# A nanobody against DNA polymerase delta subunit 3

A phenylalanine stood out on one helix of the target, an aromatic ring amid the charged side chains of aspartate, glutamate and lysine. This helix, a second helix and the adjoining strands formed the site for a 118-residue nanobody. The target was DNA polymerase delta subunit 3 from Spirurina, possibly a single domain of it. Every structure here was modelled, and every effect on binding is a prediction from those models.

Target sequence: MVMGRRDILETVLFDSELIVTVGYLSRHADIPIDDAKELVFDVVGNKDKANVHAVYLLSGEMNDERCEGDQRCNKPAQCRRVQLVREKNLDAIRHKYRTVDTCEIFCLHSKPIKL

Starting nanobody: QVQLVESGGGLVQPGGSLRLSCVASGFTDSNYQENWFRQAPGKEREFVAGVGPKAFVTYYADSVKGRFTVSRDDAKNTVYLQMNSLKPEDTGVYYCKRRSSSSSYPLWGQGTQVTVSS

Folding the sequences together gives this model.
Amino acid sequence: MVMGRRDILETVLFDSELIVTVGYLSRHADIPIDDAKELVFDVVGNKDKANVHAVYLLSGEMNDERCEGDQRCNKPAQCRRVQLVREKNLDAIRHKYRTVDTCEIFCLHSKPIKL
Amino acid sequence: QVQLVESGGGLVQPGGSLRLSCVASGFTDSNYQENWFRQAPGKEREFVAGVGPKAFVTYYADSVKGRFTVSRDDAKNTVYLQMNSLKPEDTGVYYCKRRSSSSSYPLWGQGTQVTVSS
């Protein structure tokens, strides 16, 4: 039986105890980077994923609350942020942004990690 | 019956814009993920963009990042692909694919043709 792309991802994720980035998956499974992106997104976004957790790369413009007390924070460049966000915290942190430029999966993990 | 129908394709000059729509009918689960794919003649179908159950979680192929924007409007049961700064290499049939938490297999639309040519 030929091992499917999902089976390869799960093997790497559960057997290696690694944080699996999209780039790592692309190289390890020998698939184009855009296919690795779709695979990772598909795994996280449907009900049949098993013990898979995502870390998101979130960037955008923060709400004015970060800028209170500093008049220069009304300048867009000073209110912009790029951060890694654990899946469990994503909704809460999203609410701190006025606009989101990007929010995409950065990596997957199956075991607790320190960020 | 559950269906996905793409529309908005057409002929456009390089540098132009199009907005594709993927309208779902018979589909009631808002907890879904939808991806756009495209296929040029003689080539493999490739991922273009996707949007998850949380509308702000999106993903783009490197070749379209910064030019294309995927979004969803659940009131209209529609997902959009806004395509700006179009290039001849964007030519192909564009498909939407939807997967929801209440189904174990995806739905595909019929496709809409996009042609970028002077």

Residues are numbered sequentially along each chain, without an antibody numbering scheme. In the starting model, the target's phenylalanine, Phe41, touched the binder's Gln33 in CDR1 and Tyr59 in CDR2. The rest of CDR2 reached across the target's strands to Leu90, Asp91 and Arg94, while framework and CDR3 residues met the charges around Phe41. Each round altered the best design so far, the incumbent, and was judged against it.

## Round 1: P53E, K54R and R99S

The variant carrying P53E and K54R in CDR2 and R99S in CDR3 was predicted to be an improved binder, and it became the incumbent. Where proline had made no lasting contact, Glu53 grazed the target's Gly45 and Lys47. Arg54, like the lysine before it, lay against the target's Leu90 and formed a salt bridge with Asp91. Ser99 gave up the arginine's contacts with target Asp42 and Asn46, while the binder's Ser101 came to rest on Lys47. The gain could not be assigned to any single change.

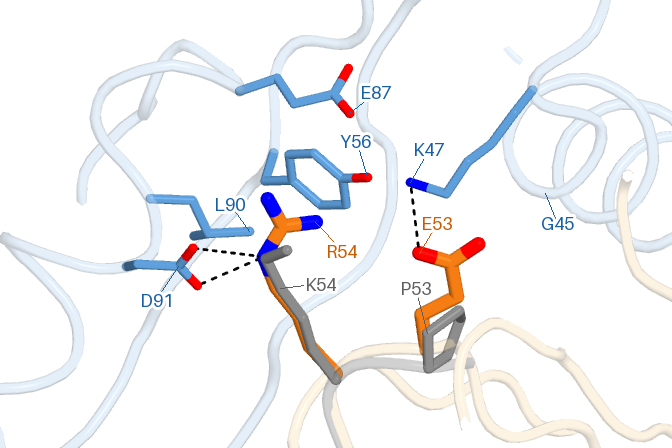
K54R and P53E near the target's Gly45, Lys47, Leu90 and Asp91, with old side chains gray, new ones orange and target residues blue. The close-ups each come from a single predicted structure, whose polar contacts are dashed; some don't hold up in repeat predictions, and the text doesn't count them.

## Round 2: V57F

V57F, in CDR2, was predicted to be strongly unfavorable and was discarded. Valine had rested against the target's Tyr56, but with phenylalanine the complex could not be modelled reliably. The space beside Tyr56 may have been too tight for a ring.

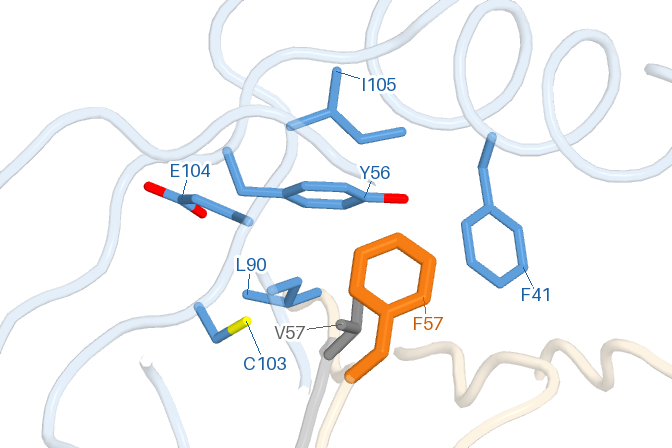
V57F with the target's Phe41, Tyr56, Leu90 and Cys103.

## Round 3: N35T and S104P

With N35T in CDR1 and S104P in CDR3, predicted affinity improved on the incumbent, and both changes were kept. Asn35 had pressed against the target's Phe41, whereas Thr35 only brushed it. Binder position 104 had no persistent contact in either form. Contacts therefore did not explain the gain, although threonine's preference for strands or proline's rigidity might have steadied the nanobody.

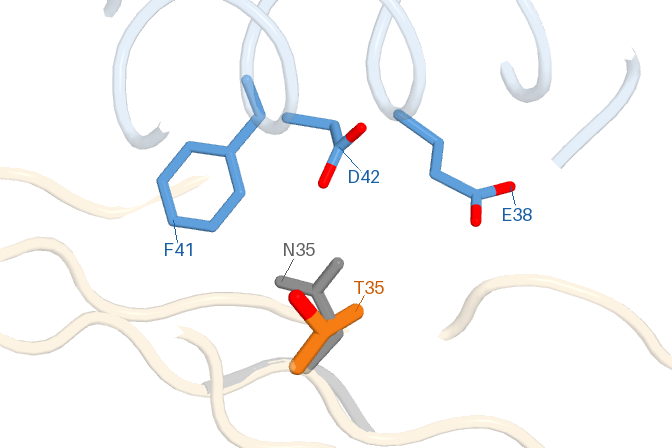
N35T beside the target's Glu38, Phe41 and Asp42.

## Round 4: G50S, R54W and F56N

For the CDR2 variant G50S, R54W and F56N, the predicted verdict was a severely impaired binder, and the incumbent stood. No trustworthy complex emerged. The changes added a side chain near the target's Phe41, removed the charge that had paired with Asp91, and replaced the ring lying on Leu90, Arg94 and Cys103 with a small amide. Any of these could have been responsible.

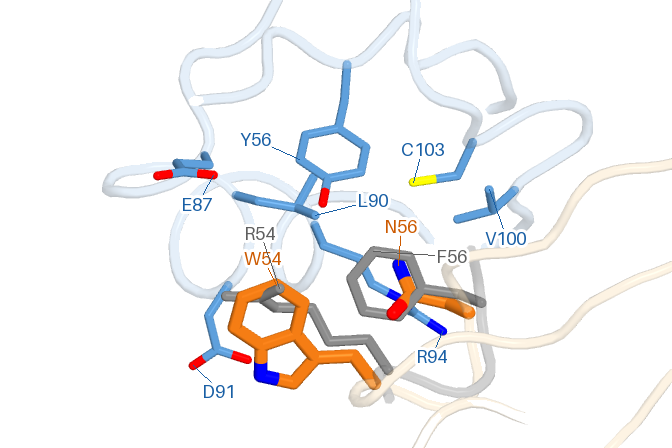
F56N and R54W with the target's Leu90, Asp91, Arg94 and Cys103.

## Round 5: T35N and R54K

T35N and R54K, both returns to starting residues, were together unfavorable in the prediction and were not retained. Asn35 regained its closer contact with the target's Phe41, and Lys54 kept the packing on Leu90 and the salt bridge to Asp91. No lost contact accounted for the decline.

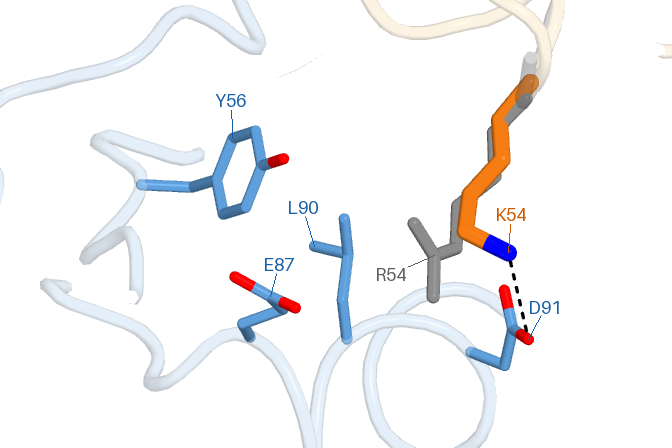
R54K near the target's Glu87, Leu90 and Asp91.

## Round 6: E53P and A55P

After E53P and A55P in CDR2, computed affinity fell far below that of the incumbent, which remained in place. Glu53 had by now formed a salt bridge with the target's Lys47, and proline abolished it. Pro55, unlike alanine, touched the target's Asp91 and made a backbone hydrogen bond to Arg94. However, the binder's Gln33 lost its hydrogen bonds to the backbone of Phe41 and Gly45, as well as its packing on Gly45. The prolines may have reshaped the loop and shifted the binder on the helix.

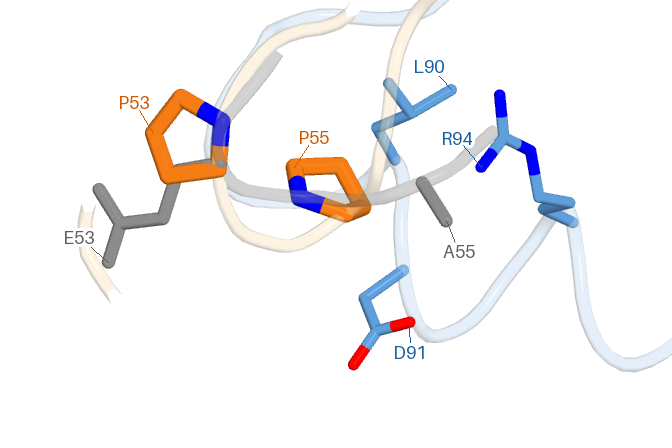
A55P and E53P with the target's Leu90, Asp91 and Arg94, the old binder laid onto the new pose.

## Round 7: G52S, V57E and T58I

The CDR2 variant G52S, V57E and T58I was predicted to be a much poorer binder and was set aside. Its placement on the target was uncertain. Previously, Gly52 had skimmed the target's Phe41, Val57 had touched Tyr56, and the backbone of Thr58 had hydrogen-bonded to that of Cys103. Burying a carboxylate in place of valine was a plausible cost, but the other changes could also have contributed.

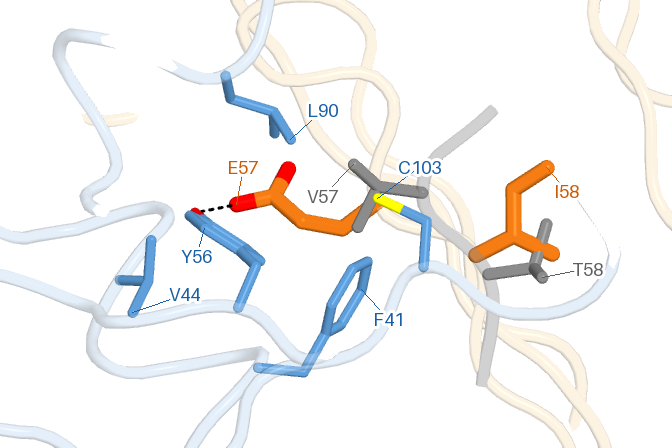
V57E and T58I with the target's Phe41, Val44, Tyr56 and Cys103.

## Round 8: R54P, F56Y and Y59K

R54P, F56Y and Y59K, all in CDR2, were jointly predicted to be highly unfavorable, and none was kept. Pro54 let go of the target's Leu90 and Asp91, while the binder's new Tyr56 preserved the phenylalanine's contacts. Lys59 still touched target Lys37 and Phe41 and hydrogen-bonded to the Ile105 backbone, but no longer packed against Glu104 or Ile105. The broken salt bridge and a positive charge beside Lys37 were both possible causes.

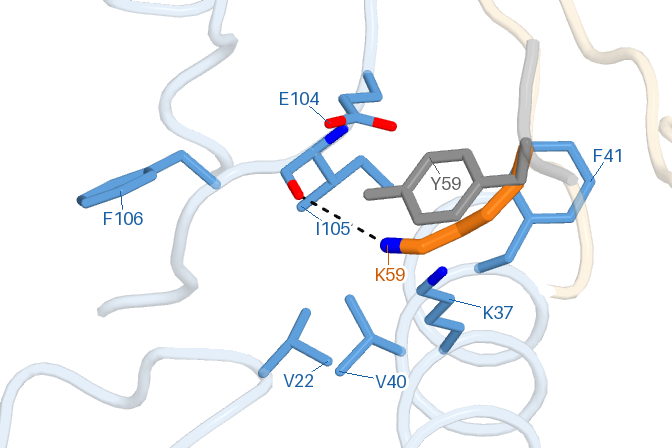
Y59K among the target's Lys37, Phe41, Glu104 and Ile105.

## Round 9: V51W, K97H and S101V

With V51W in CDR2 and K97H and S101V in CDR3, predicted affinity declined steeply, leaving the incumbent unchanged. The model gave no dependable binding position. Val51 and Ser101 had only lightly touched the target's Phe41 and Lys47, respectively, and Lys97 had been paired with Asp42. Tryptophan may have crowded the loop, and histidine, usually uncharged, would have been a weak substitute in that salt bridge.

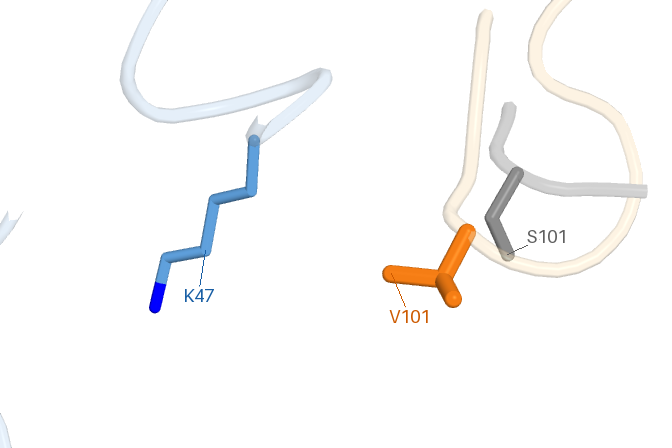
S101V near the target's Lys47.

## Round 10: G52W

The predicted verdict on G52W, in CDR2, was an impaired binder, and glycine stayed. Glycine had scarcely reached the target's Phe41, whereas tryptophan spread over Phe41, Val44, Gly45 and Tyr56. At the same time, the binder's Gln33 lost its hydrogen bonds to the backbone of Phe41 and Gly45. The added bulk seemed to gain nonpolar contact at the expense of well-placed polar bonds.

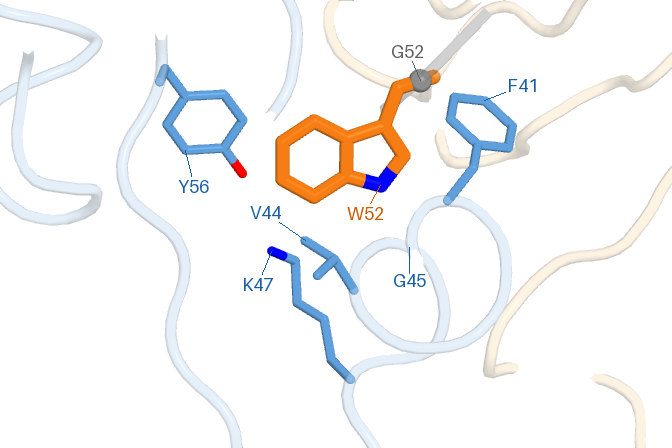
G52W with the target's Phe41, Val44, Gly45 and Tyr56.

## Round 11: F56L

F56L, in CDR2, was markedly unfavorable in the model and was rejected. Leucine kept contact with the target's Arg94 and Cys103 and reached Val100, but it left Leu90. The binder's Arg54 stopped packing against Asp91, while its Tyr59 picked up target Val40. Hydrophobicity alone was apparently insufficient, and a broad, flat ring probably spanned this patch better than a branched chain.

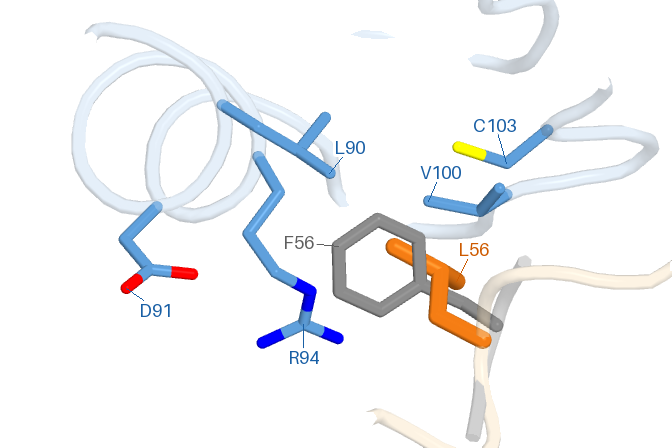
F56L among the target's Leu90, Arg94, Val100 and Cys103.

## Round 12: R54P

With R54P alone, expected affinity dropped sharply from the incumbent, so arginine was retained. Proline touched the target's Leu90 but lost both the packing and the salt bridge at Asp91. Loss of that pairing was a likely cause, perhaps compounded by proline's restriction of the CDR2 backbone.

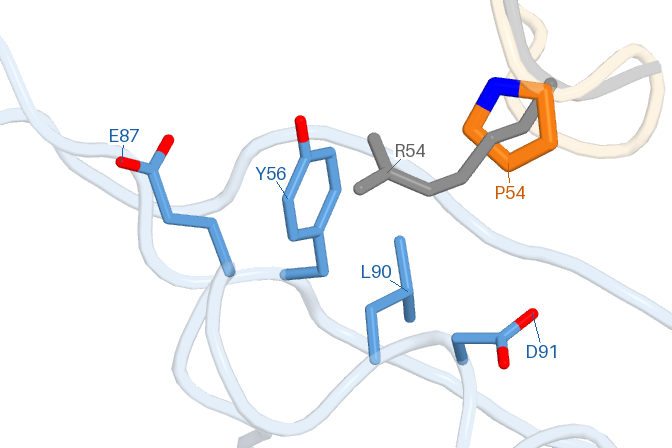
R54P beside the target's Leu90 and Asp91.

## Round 13: E53N and F56A

The CDR2 variant E53N and F56A was predicted to be a greatly impaired binder and was not adopted. Neutral Asn53 lost the salt bridge with the target's Lys47. Ala56 no longer reached Leu90 and only grazed Arg94 and Cys103, and the binder's Arg54 again lost its packing on Asp91. The resemblance to F56L suggested that the ring also supported its neighbor, though the cost of E53N could not be separated out.

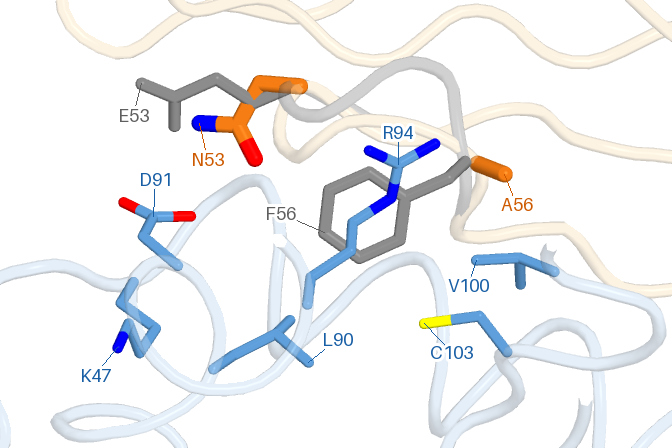
F56A and E53N with the target's Lys47, Leu90, Arg94 and Cys103.

## Round 14: Y59E

Y59E, in CDR2, was predicted to be favorable, and the variant became the incumbent. Tyrosine had packed against the target's Lys37, Phe41, Glu104 and Ile105, with a hydrogen bond to the Ile105 backbone. Glutamate kept the packing on Lys37 and Phe41 and added a salt bridge to Lys37. That pairing apparently outweighed the surrendered contacts, the nearby like charge of target Glu104, and the loss of the hydrogen bond from the binder's Gln33 to Gly45.

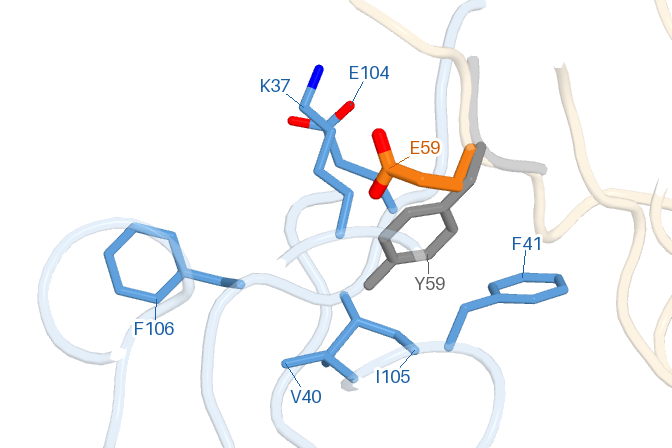
Y59E among the target's Lys37, Phe41, Glu104 and Ile105.

## Round 15: S101Y

With S101Y in CDR3, predicted affinity showed no real departure from the incumbent, and serine stayed. Serine had no stable contact in this design, whereas tyrosine lay against the target's Lys47. Leaning on a flexible lysine at the margin of the site probably offered little.

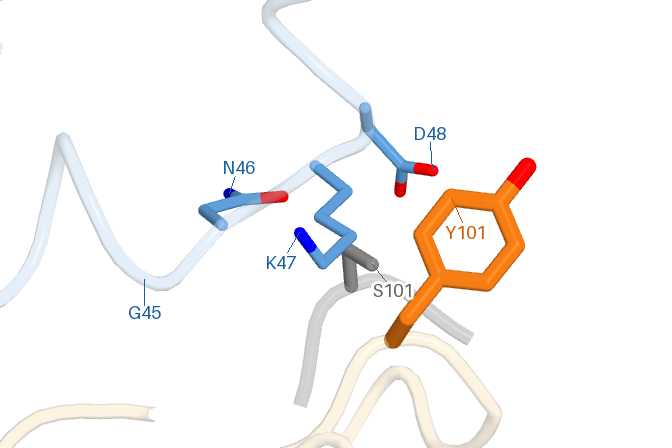
S101Y near the target's Asn46, Lys47 and Asp48.

## Round 16: R54K

The R54K variant was predicted to be an equivalent binder, and the incumbent kept its arginine. Lysine reproduced the packing on the target's Leu90 and Asp91 and the salt bridge to the latter, so either long, positive side chain appeared to serve. This pointed to T35N as the likelier cause of the decline in round 5, although the background had since changed.

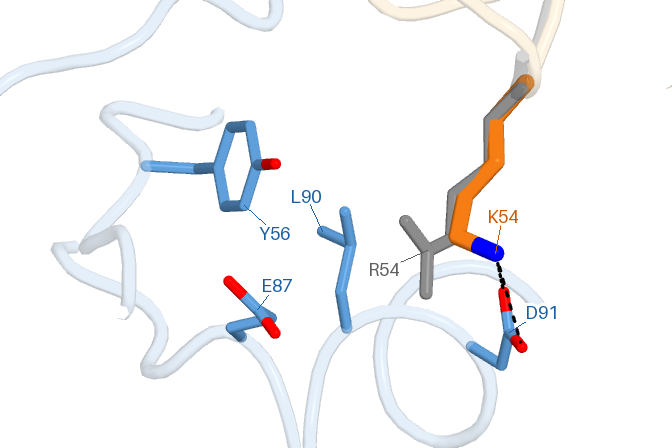
R54K with the target's Tyr56, Glu87, Leu90 and Asp91.

## Round 17: R54Y, F56K and S100L

R54Y and F56K in CDR2, with S100L in CDR3, were predicted to be very unfavorable and were dropped. Tyr54 still lay on the target's Leu90 and Asp91, but exchanged the salt bridge for a hydrogen bond to the Asp91 backbone. Lys56 left Leu90 and made only glancing contact with Arg94 and Cys103, while Leu100, like serine, had no steady partner. The binder's Ala55 gained contacts with Leu90 and Arg94, and its Gln33 slipped off Gly45. The new contacts apparently could not make up for the lost ring and charge pair.

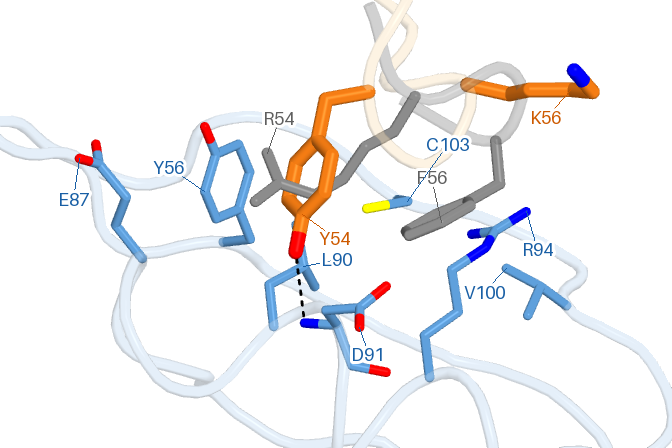
R54Y and F56K with the target's Leu90, Asp91, Arg94 and Cys103.

## Round 18: R54P

When R54P was tried in the design containing Glu59, computed affinity declined from the incumbent, and proline was again passed over. As in round 12, it touched the target's Leu90 and lost Asp91. The penalty was smaller this time, a difference that the contacts at this position did not explain.

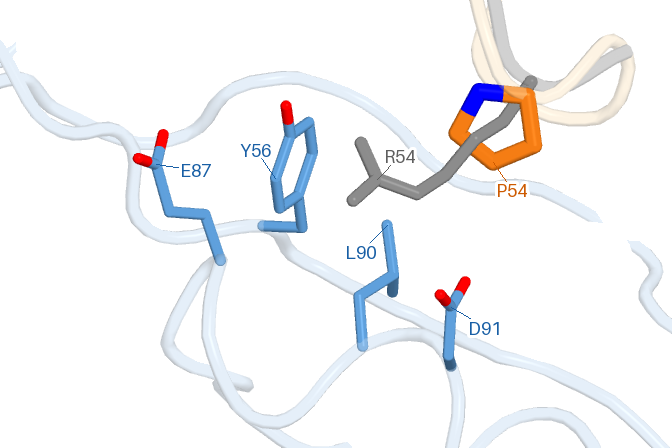
R54P near the target's Tyr56, Glu87, Leu90 and Asp91.

## Round 19: R54D

For R54D, the predicted verdict was an impaired binder, and the incumbent held. Aspartate maintained none of arginine's contacts with the target's Leu90 and Asp91, and the binder's Gln33 lost its hydrogen bond to the Phe41 backbone. A short, negative side chain was probably ill suited to a surface bearing Asp91 and Glu87.

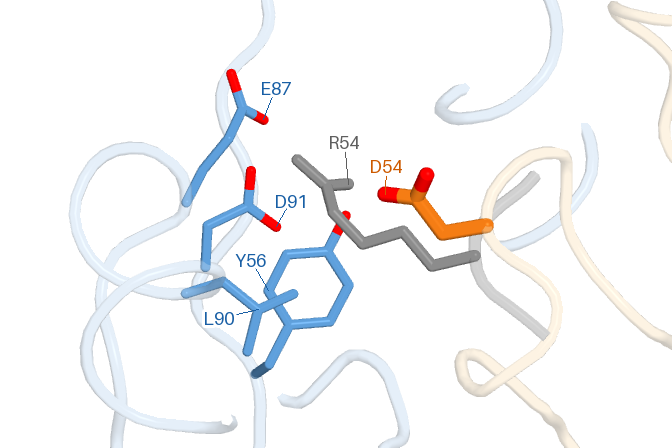
R54D with the target's Glu87, Leu90 and Asp91.

## The final design

The best design was the one established in round 14, carrying N35T, P53E, K54R, Y59E, R99S and S104P. It was predicted to bind far better than the starting nanobody, and its interface was modelled with confidence.

Final nanobody: QVQLVESGGGLVQPGGSLRLSCVASGFTDSNYQETWFRQAPGKEREFVAGVGERAFVTEYADSVKGRFTVSRDDAKNTVYLQMNSLKPEDTGVYYCKRSSSSSPYPLWGQGTQVTVSS

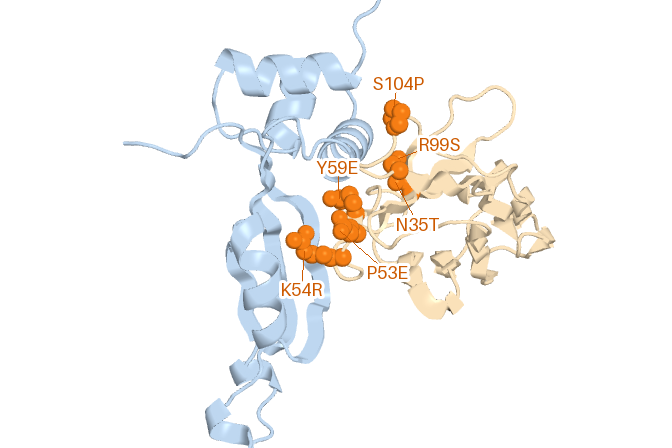
The whole final complex, with the target pale blue, the binder pale orange and the side chains that differ from the start shown as orange spheres.

## What the target asked of a binder

The predictions favored a closely fitted CDR2. Binder position 56 did best with phenylalanine across the target's Leu90, Arg94 and Cys103; tyrosine kept those contacts but was never tested alone. Position 54 called for arginine or lysine, long enough to lie on Leu90 and pair with Asp91. At position 59, glutamate facing the target's Lys37 was preferred to tyrosine. Compact residues suited position 57, with valine against the target's Tyr56, and position 52, with glycine near Phe41. Threonine at 35 and glutamate at 53 were favored more tentatively, since neither was isolated.

Other parts of the modelled interface were never varied singly. The binder's Gln33 held target Phe41, its Thr58 backbone paired with Cys103, and its Phe37 and Phe47 covered Glu38. Salt bridges joined binder Asp62, Lys65 and Lys97 to target Lys37, Glu104 and Asp42, respectively.

The predictions argued against bulky rings at binder positions 52 and 57, proline or aspartate at 54, and loss of the ring at 56. Extra contact alone was a poor guide, and the models favored matching the target's charges while preserving the hydrogen bond from the binder's Gln33 to the backbone of Phe41.